Designing a minibinder for the putative V-type ATPase subunit F from Treponema

Target sequence: MRLGCHQVTYCIIGEQELVLGFSLVGVHGFVVHSPEEAARAFSQVTRPPSGDRPAQVLILTQRAMSYLREEVRAWQMQGELPFVVEVPALHEQGNVRTSLRESIRQVIGAKV

Starting binder sequence: SREAEARARAVDAVKENLPLIGEVVSAKKRLRRSGGSEDEEELAAAQARLQAHDQKVLDAIVELLEARRSQ

Folding the sequences together gives this model.
């Protein structure tokens, strides 16, 4: 395999755990916790302020896609780089987060 | 050490995942150019292979985080 920067440029937006995992192999990314953070990260990836080339591939976790659904849909219609790929993974790690969602639902139900 | 082994497994898992992401990108490019039903099937197959692998990546990252926490 040829080493160096001749390969596809990747970037990831998502939660810390998945961003950490991809960083181990040199994929840079943005950790986001809100729609506002995700929108800023998406803007930087698609329109880098320094005049750098945009990434060729943008990896979105399921969480990040949920924040960016409209932006991604509009972007994909344009056909420009980066190509967006969703990695669905966080539901499985979210056993704890799923349990947290169930706890939140129980609290909301008690309000009603 | 447990952390070093878990890190190596996480690196391997993500390295395996990136080509699968690349296959999805390639399939999307082909579908955009020609739009045929064969291209749609190829995209679906690439997405399925990526999805089937994502659990391995997640498991490896979780193990690394647990190994780091036990330090």

All structures and outcomes here were computed rather than measured, so every statement about binding is a prediction drawn from a modelled interface.

The first step put serine in place of Leu58, in the binder's second helix, and was predicted to strengthen binding greatly. The leucine had rested against target Gln93, whereas the serine hydrogen-bonded to the backbone of target His91, and binder Ile61 gained a contact with target Leu90. A small polar side chain probably suited the exposed backbone of this loop better than a bulky nonpolar one. This design became the parent sequence for the next step.

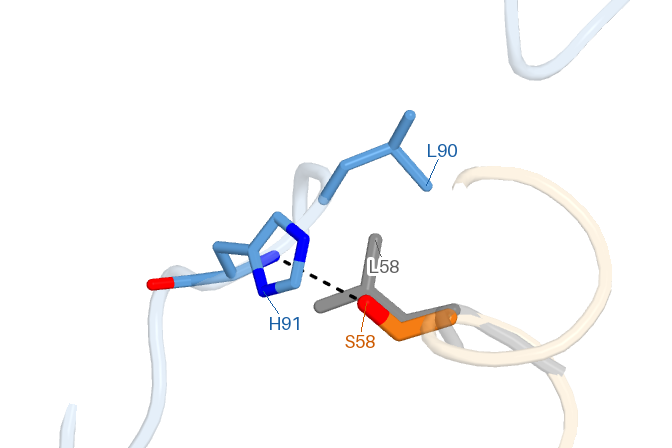
Serine in place of Leu58 near target Leu90 and His91, with the old binder overlaid on the new pose, the old side chain gray, the new one orange and target residues blue. Here and below, any dashes link polar atoms that lie close in one sampled model; the text goes by what most predictions agree on, which may be fewer bonds.

Phenylalanine in place of Asp54, also in the second helix, was computed to be highly unfavorable. The aspartate had touched target Pro88 and formed a salt bridge with target Arg97, and the variant could not be placed reliably on the target. Losing the charge pair may have contributed in this setting. The swap was dropped.

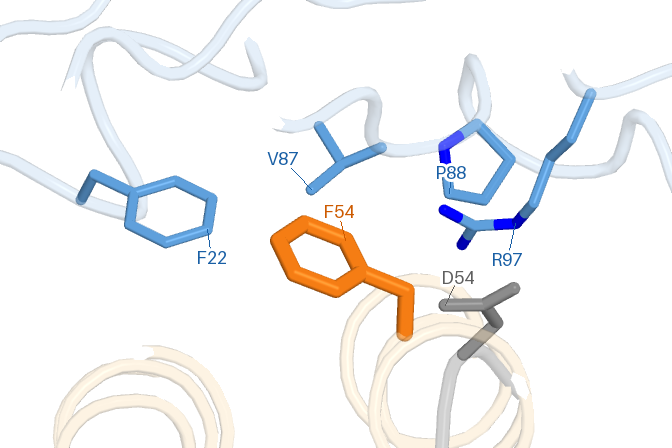
Phenylalanine in place of Asp54, overlaid on the parent's pose, with target Phe22, Val87, Pro88 and Arg97.

With tyrosine in place of Ala44 and tryptophan in place of Ile61, the design was expected to be a much weaker binder. The alanine had touched target Leu100, and the isoleucine had fitted against target Gly21 and Leu90. No dependable binding mode emerged. Either large ring could have crowded the second helix away from the target, and neither was kept.

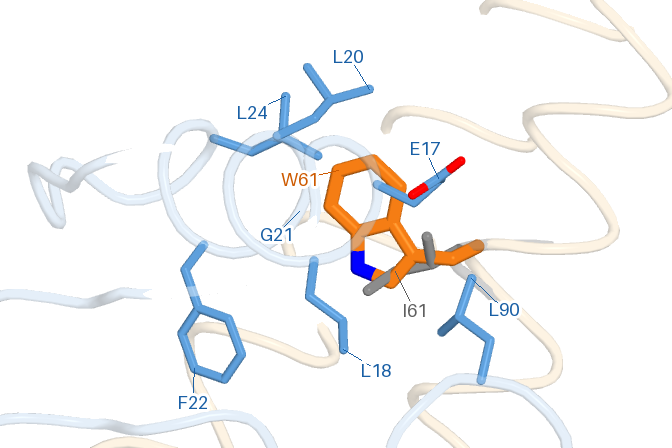
Tryptophan in place of Ile61, overlaid on the parent's pose, with target residues including Gly21 and Leu90.

Next came asparagine in place of Glu40 and aspartate in place of Gln55, and the modelled interaction got weaker. Binder residue 40 lost its contact with target Ile104, while residue 55 moved its hydrogen bond and packing from target Gln93 to His91. Both new side chains were shorter, so reduced reach may have mattered. The parent sequence stayed as it was.

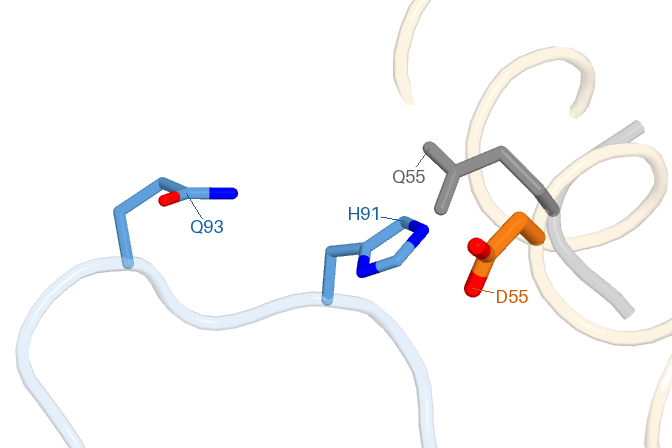
Aspartate in place of Gln55, with target His91 and Gln93.

Glutamine in place of Lys28, in the first helix, together with proline in place of Gln55, left predicted binding about the same. The glutamine preserved the lysine's hydrogen bond to the backbone of target Val84 and its contact with Phe83, but no longer touched Val107. The proline gave up the hydrogen bond to target Gln93, while binder Ile61 picked up target Glu17 and Leu18. Gains and losses may have cancelled, and the pair was not adopted.

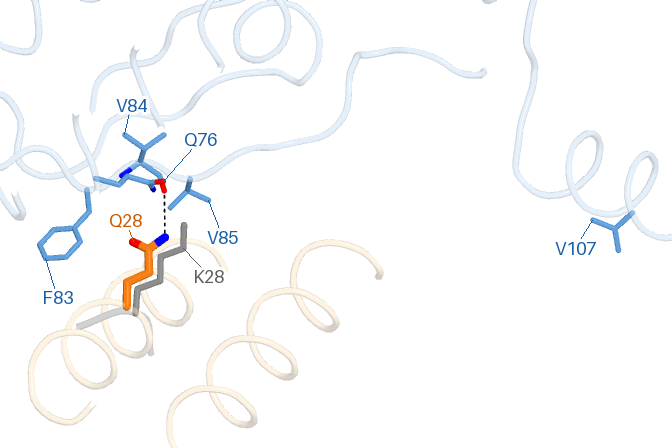
Glutamine in place of Lys28, with target Gln76, Phe83, Val84, Val85 and Val107.

Tyrosine in place of Gln47 and tryptophan in place of Ile61 were predicted to diminish binding. Gln47 had only grazed the target, whereas the tyrosine lay on target Val85 and hydrogen-bonded to the Glu86 backbone. The tryptophan left target Gly21 and Leu90 for Leu24, Leu100, Ile104, Val107 and Ile108. The binder shifted, however, and its Gln55 and Leu65 lost contact with target Gln93 and Glu17. The new nonpolar packing apparently did not make up for the rearrangement, and both swaps were discarded.

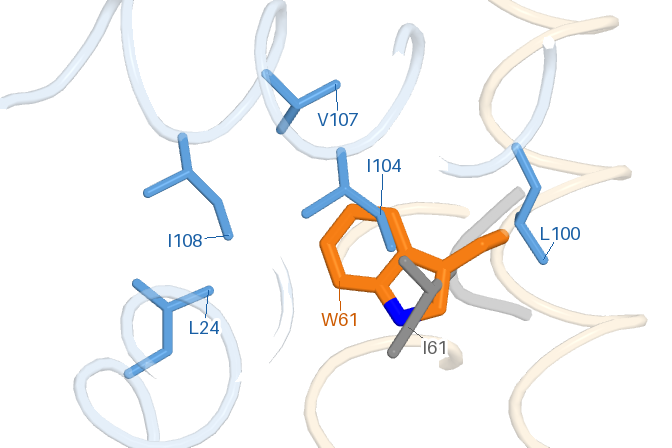
Tryptophan in place of Ile61, with the old binder overlaid on the new pose, beside target Leu24, Leu100, Ile104, Val107 and Ile108.

Combining glutamine in place of Lys28 with glutamate in place of Gln47 was predicted to boost binding. The glutamine held the backbone bond to target Val84 and packed on Ile104 instead of Phe83 and Val107. The glutamate turned a marginal position into a salt bridge with target Arg101, a residue that binder Leu43 now touched too, and binder Glu40 paired with target Arg105. Better charge matching with these arginines was a plausible cause, although neither swap was tested alone. Both entered the parent sequence.

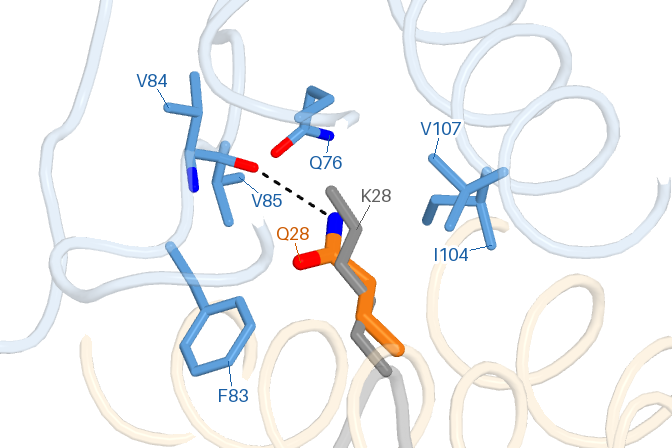
Glutamine in place of Lys28, with target residues including Phe83, Val84, Ile104 and Val107.

Valine in place of Ala10, in the first helix, was computed to be roughly neutral. The alanine had scarcely reached target Leu24, and the larger valine packed on both Leu24 and Gly21. Elsewhere, binder Ile61 gained contacts, but binder Ser58 lost its bond to the target's His91 backbone. The extra packing brought no net predicted benefit, and the alanine was retained.

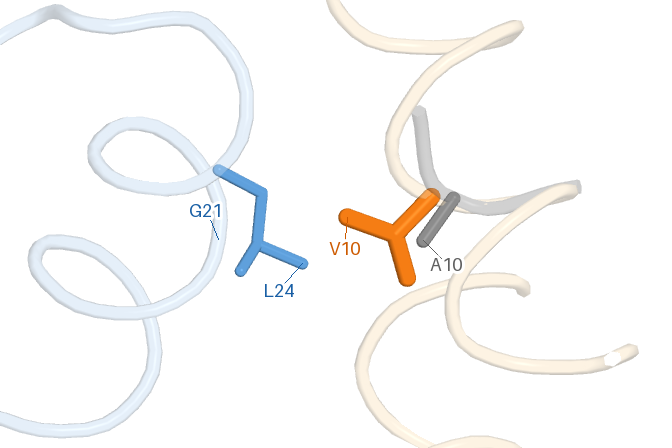
Valine in place of Ala10, with target Gly21 and Leu24.

The modelled interaction got much weaker with glutamine in place of Glu40 and alanine in place of Leu43. These second-helix swaps removed the salt bridge to target Arg105 and the packing against Arg101, and neither new residue held a lasting contact. Binder Gln28 also lost its bond to target Val84, and both it and binder Leu31 left target Ile104. The losses suggested that this end of the interface had loosened as a whole, and the pair was dropped.

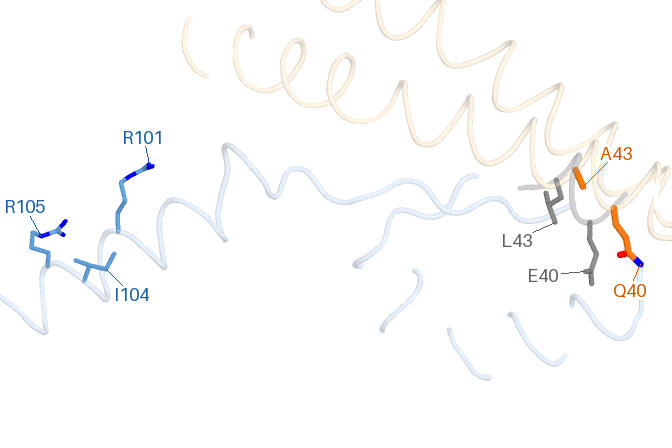
Glutamine in place of Glu40 and alanine in place of Leu43, with target Arg101, Ile104 and Arg105.

A step with methionine in place of Gln28 and serine in place of Ile61 was predicted to weaken binding severely. The model found no convincing arrangement for the complex. Methionine lacked the amide that could bond to the target's Val84 backbone, and serine had little nonpolar surface to offer target Gly21 and Leu90. Either loss could have been responsible, and the parent sequence was unchanged.

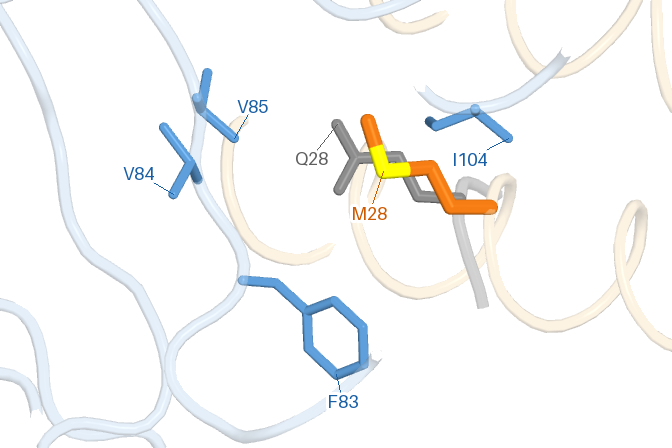
Methionine in place of Gln28, overlaid on the parent's pose, with target Phe83, Val84, Val85 and Ile104.

Methionine in place of Arg7 and glutamine in place of Leu31, both in the first helix, were computed to be strongly unfavorable. The arginine had only brushed target Leu24, while the leucine had packed on target Ile104 and Ile108. The variant's position on the target was uncertain. A polar amide seemed a poor match for those isoleucines, but an effect of losing the arginine could not be excluded. Neither swap was carried forward.

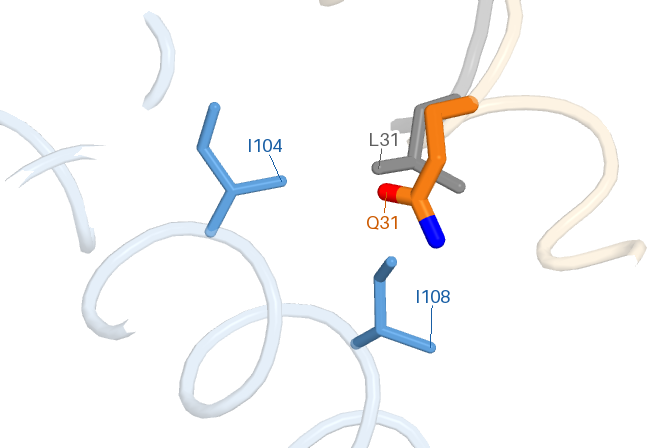
Glutamine in place of Leu31, overlaid on the parent's pose, with target Ile104 and Ile108.

The design with tyrosine in place of Val25 and methionine in place of Gln51 was expected to be a far weaker binder. The valine had sat against the target's strand residues Val57 and Phe83, and the glutamine against target Gly94 and Asn95. No reliable complex was obtained. Tyrosine may have been too large for the valine's place, though the methionine could also have contributed. The pair was set aside.

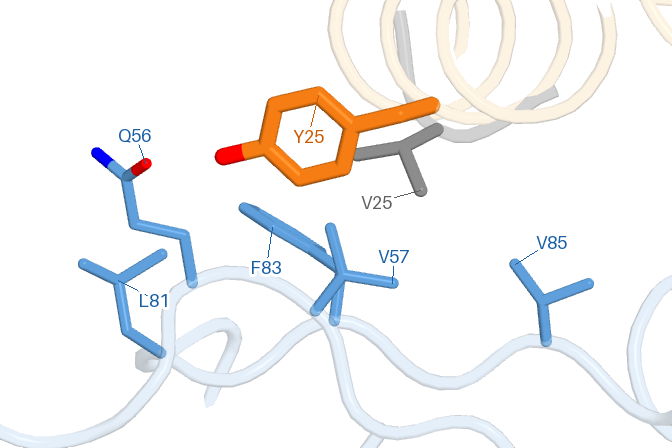
Tyrosine in place of Val25, overlaid on the parent's pose, with target residues including Val57 and Phe83.

Methionine in place of Gln51, now with tyrosine in place of Ile61, was predicted to diminish binding sharply. The methionine touched target Pro88 instead of Gly94 and Asn95. The tyrosine kept target Leu90 and hydrogen-bonded to the Glu17 backbone, but lost Gly21. The binder moved, pulling its Leu18 off target Tyr10 and its Gln28 and Leu31 off target Ile104. As with tryptophan, a large ring at position 61 may have forced the shift. Both swaps were dropped.

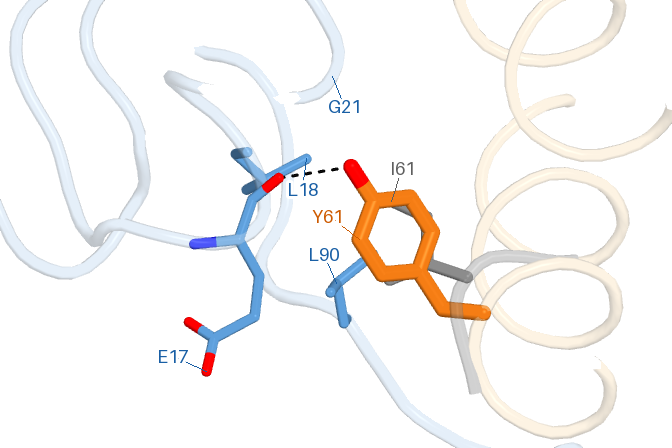
Tyrosine in place of Ile61, with the old binder overlaid on the new pose, beside target Glu17, Leu18, Gly21 and Leu90.

With leucine in place of Gly22 and phenylalanine in place of Asp54, the modelled interaction got stronger. The glycine, in the first helix, had hardly touched target Tyr10, whereas the leucine packed on both Tyr10 and Val8. The phenylalanine gave up the salt bridge to target Arg97 and settled among target Leu18, Phe22, Val87 and Pro88, while binder Gln28 and Leu31 lost target Ile104. Since this phenylalanine had been computed to be highly unfavorable earlier, its effect seemed to depend on the new leucine, the intervening swaps at 28 and 47, or both. The pair joined the parent sequence.

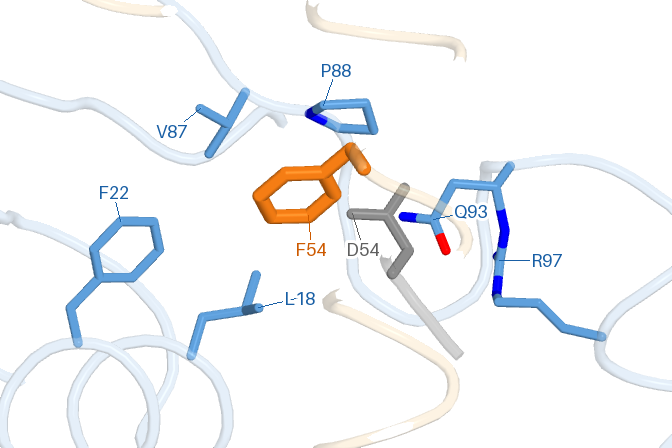
Phenylalanine in place of Asp54, with target residues including Leu18, Phe22, Val87, Pro88 and Arg97.

Arginine in place of the binder's Leu18 and glutamate in place of Ser58 were predicted to weaken binding greatly. The leucine had packed on target Tyr10 and Phe22, and the serine had by then been hydrogen-bonding to target Gln93. The variant had no well-defined placement. Burying a charge in that aromatic patch was probably costly, and glutamate may have been too long for the serine's site. Neither was kept.

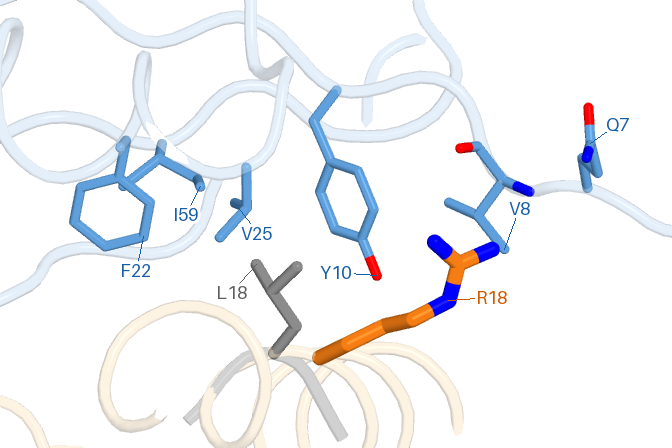
Arginine in place of the binder's Leu18, overlaid on the parent's pose, with target residues including Tyr10 and Phe22.

Aspartate in place of the binder's Leu18, paired with tyrosine in place of Phe54, was computed to be very unfavorable. The binder adopted a different pose, in which the aspartate touched target Val8 and hydrogen-bonded to Tyr10 but lost Phe22. The tyrosine also left target Phe22, packing on Ile59, Val85 and Val87. Added polarity likely suited this nonpolar surface poorly, and the parent sequence stood.

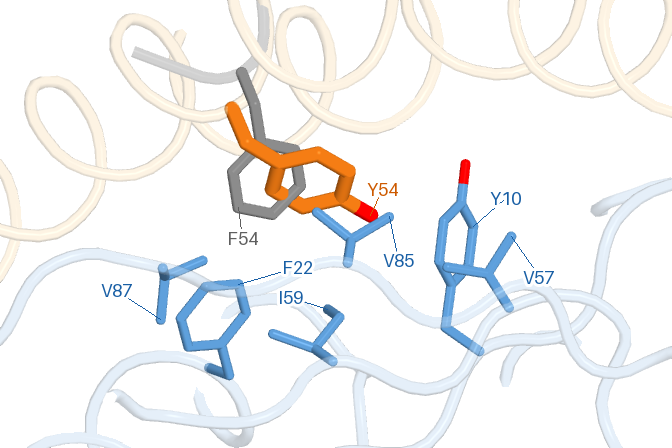
Tyrosine in place of Phe54, with the old binder overlaid on the new pose, beside target residues including Phe22, Ile59, Val85 and Val87.

Glycine in place of Arg7 was expected to make a much weaker binder. The complex could no longer be modelled with confidence, a result that the arginine's faint contact with target Leu24 did not explain. Glycine may have destabilized the first helix, or the arginine may have mattered indirectly, since the methionine variant had also fared badly. The arginine stayed.

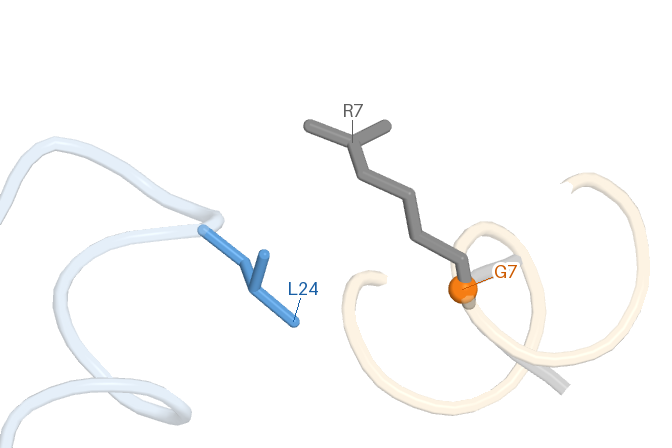
Glycine in place of Arg7, overlaid on the parent's pose, with target Leu24.

Glutamine in place of Arg32 and tyrosine in place of Leu50 were predicted to diminish binding substantially. The arginine had bonded to the backbone of target Gln76 and packed on Gly79, while the shorter glutamine only skimmed Gln76 and Phe83. The tyrosine turned the leucine's glancing contacts into packing on target Val85 and Val87 and a bond to the Glu86 backbone, but binder Ile61 lost target Glu17. Losing the arginine's reach may have outweighed the tyrosine's new contacts. The pair was not adopted.

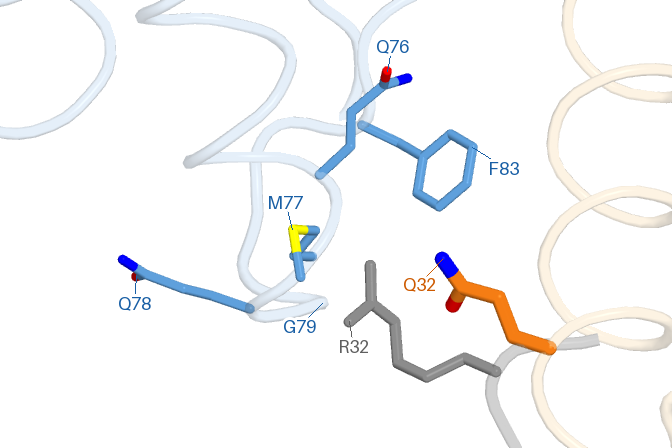
Glutamine in place of Arg32, with target Gln76, Met77, Gln78, Gly79 and Phe83.

The best design overall carried Leu22, Gln28, Glu47, Phe54 and Ser58. Its interface was modelled with confidence, and it was expected to be a much stronger binder than the starting design.

Final binder sequence: SREAEARARAVDAVKENLPLILEVVSAQKRLRRSGGSEDEEELAAAEARLQAHFQKVSDAIVELLEARRSQ

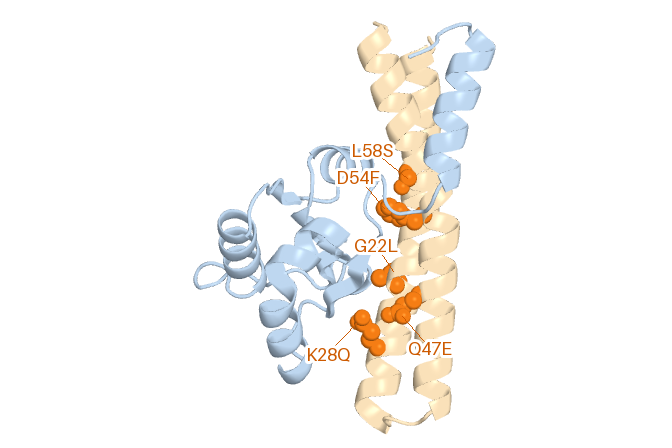
The final complex, with the target pale blue, the binder pale orange and the side chains that differ from the start as orange spheres.

The predictions favored a nonpolar core, with binder Val14, Leu18, Ile21, Leu22, Val24 and Val25 covering target Val8, Tyr10, Phe22, Val57, Ile59, Phe83 and Val85. On the second helix, they favored a medium-sized aliphatic residue at 61, against target Gly21 and Leu90, and phenylalanine at 54, though only in the background containing Leu22, Gln28 and Glu47.

At the edges, they favored hydrogen-bonding side chains of suitable length: glutamine or lysine at binder position 28 for the target's Val84 backbone, arginine at 32 for its Gln76 backbone, and a small serine at 58 for its His91 to Gln93 loop. Acidic residues at 40 and 47 appeared to suit target Arg105 and Arg101, although those salt bridges were not among the final design's steady contacts.

The predictions disfavored replacing binder Arg7, as well as designs with a charge at 18, a large ring at 25 or 61, or serine at 61. Most of these warnings came from paired swaps, so they applied more firmly to the combinations than to any single residue.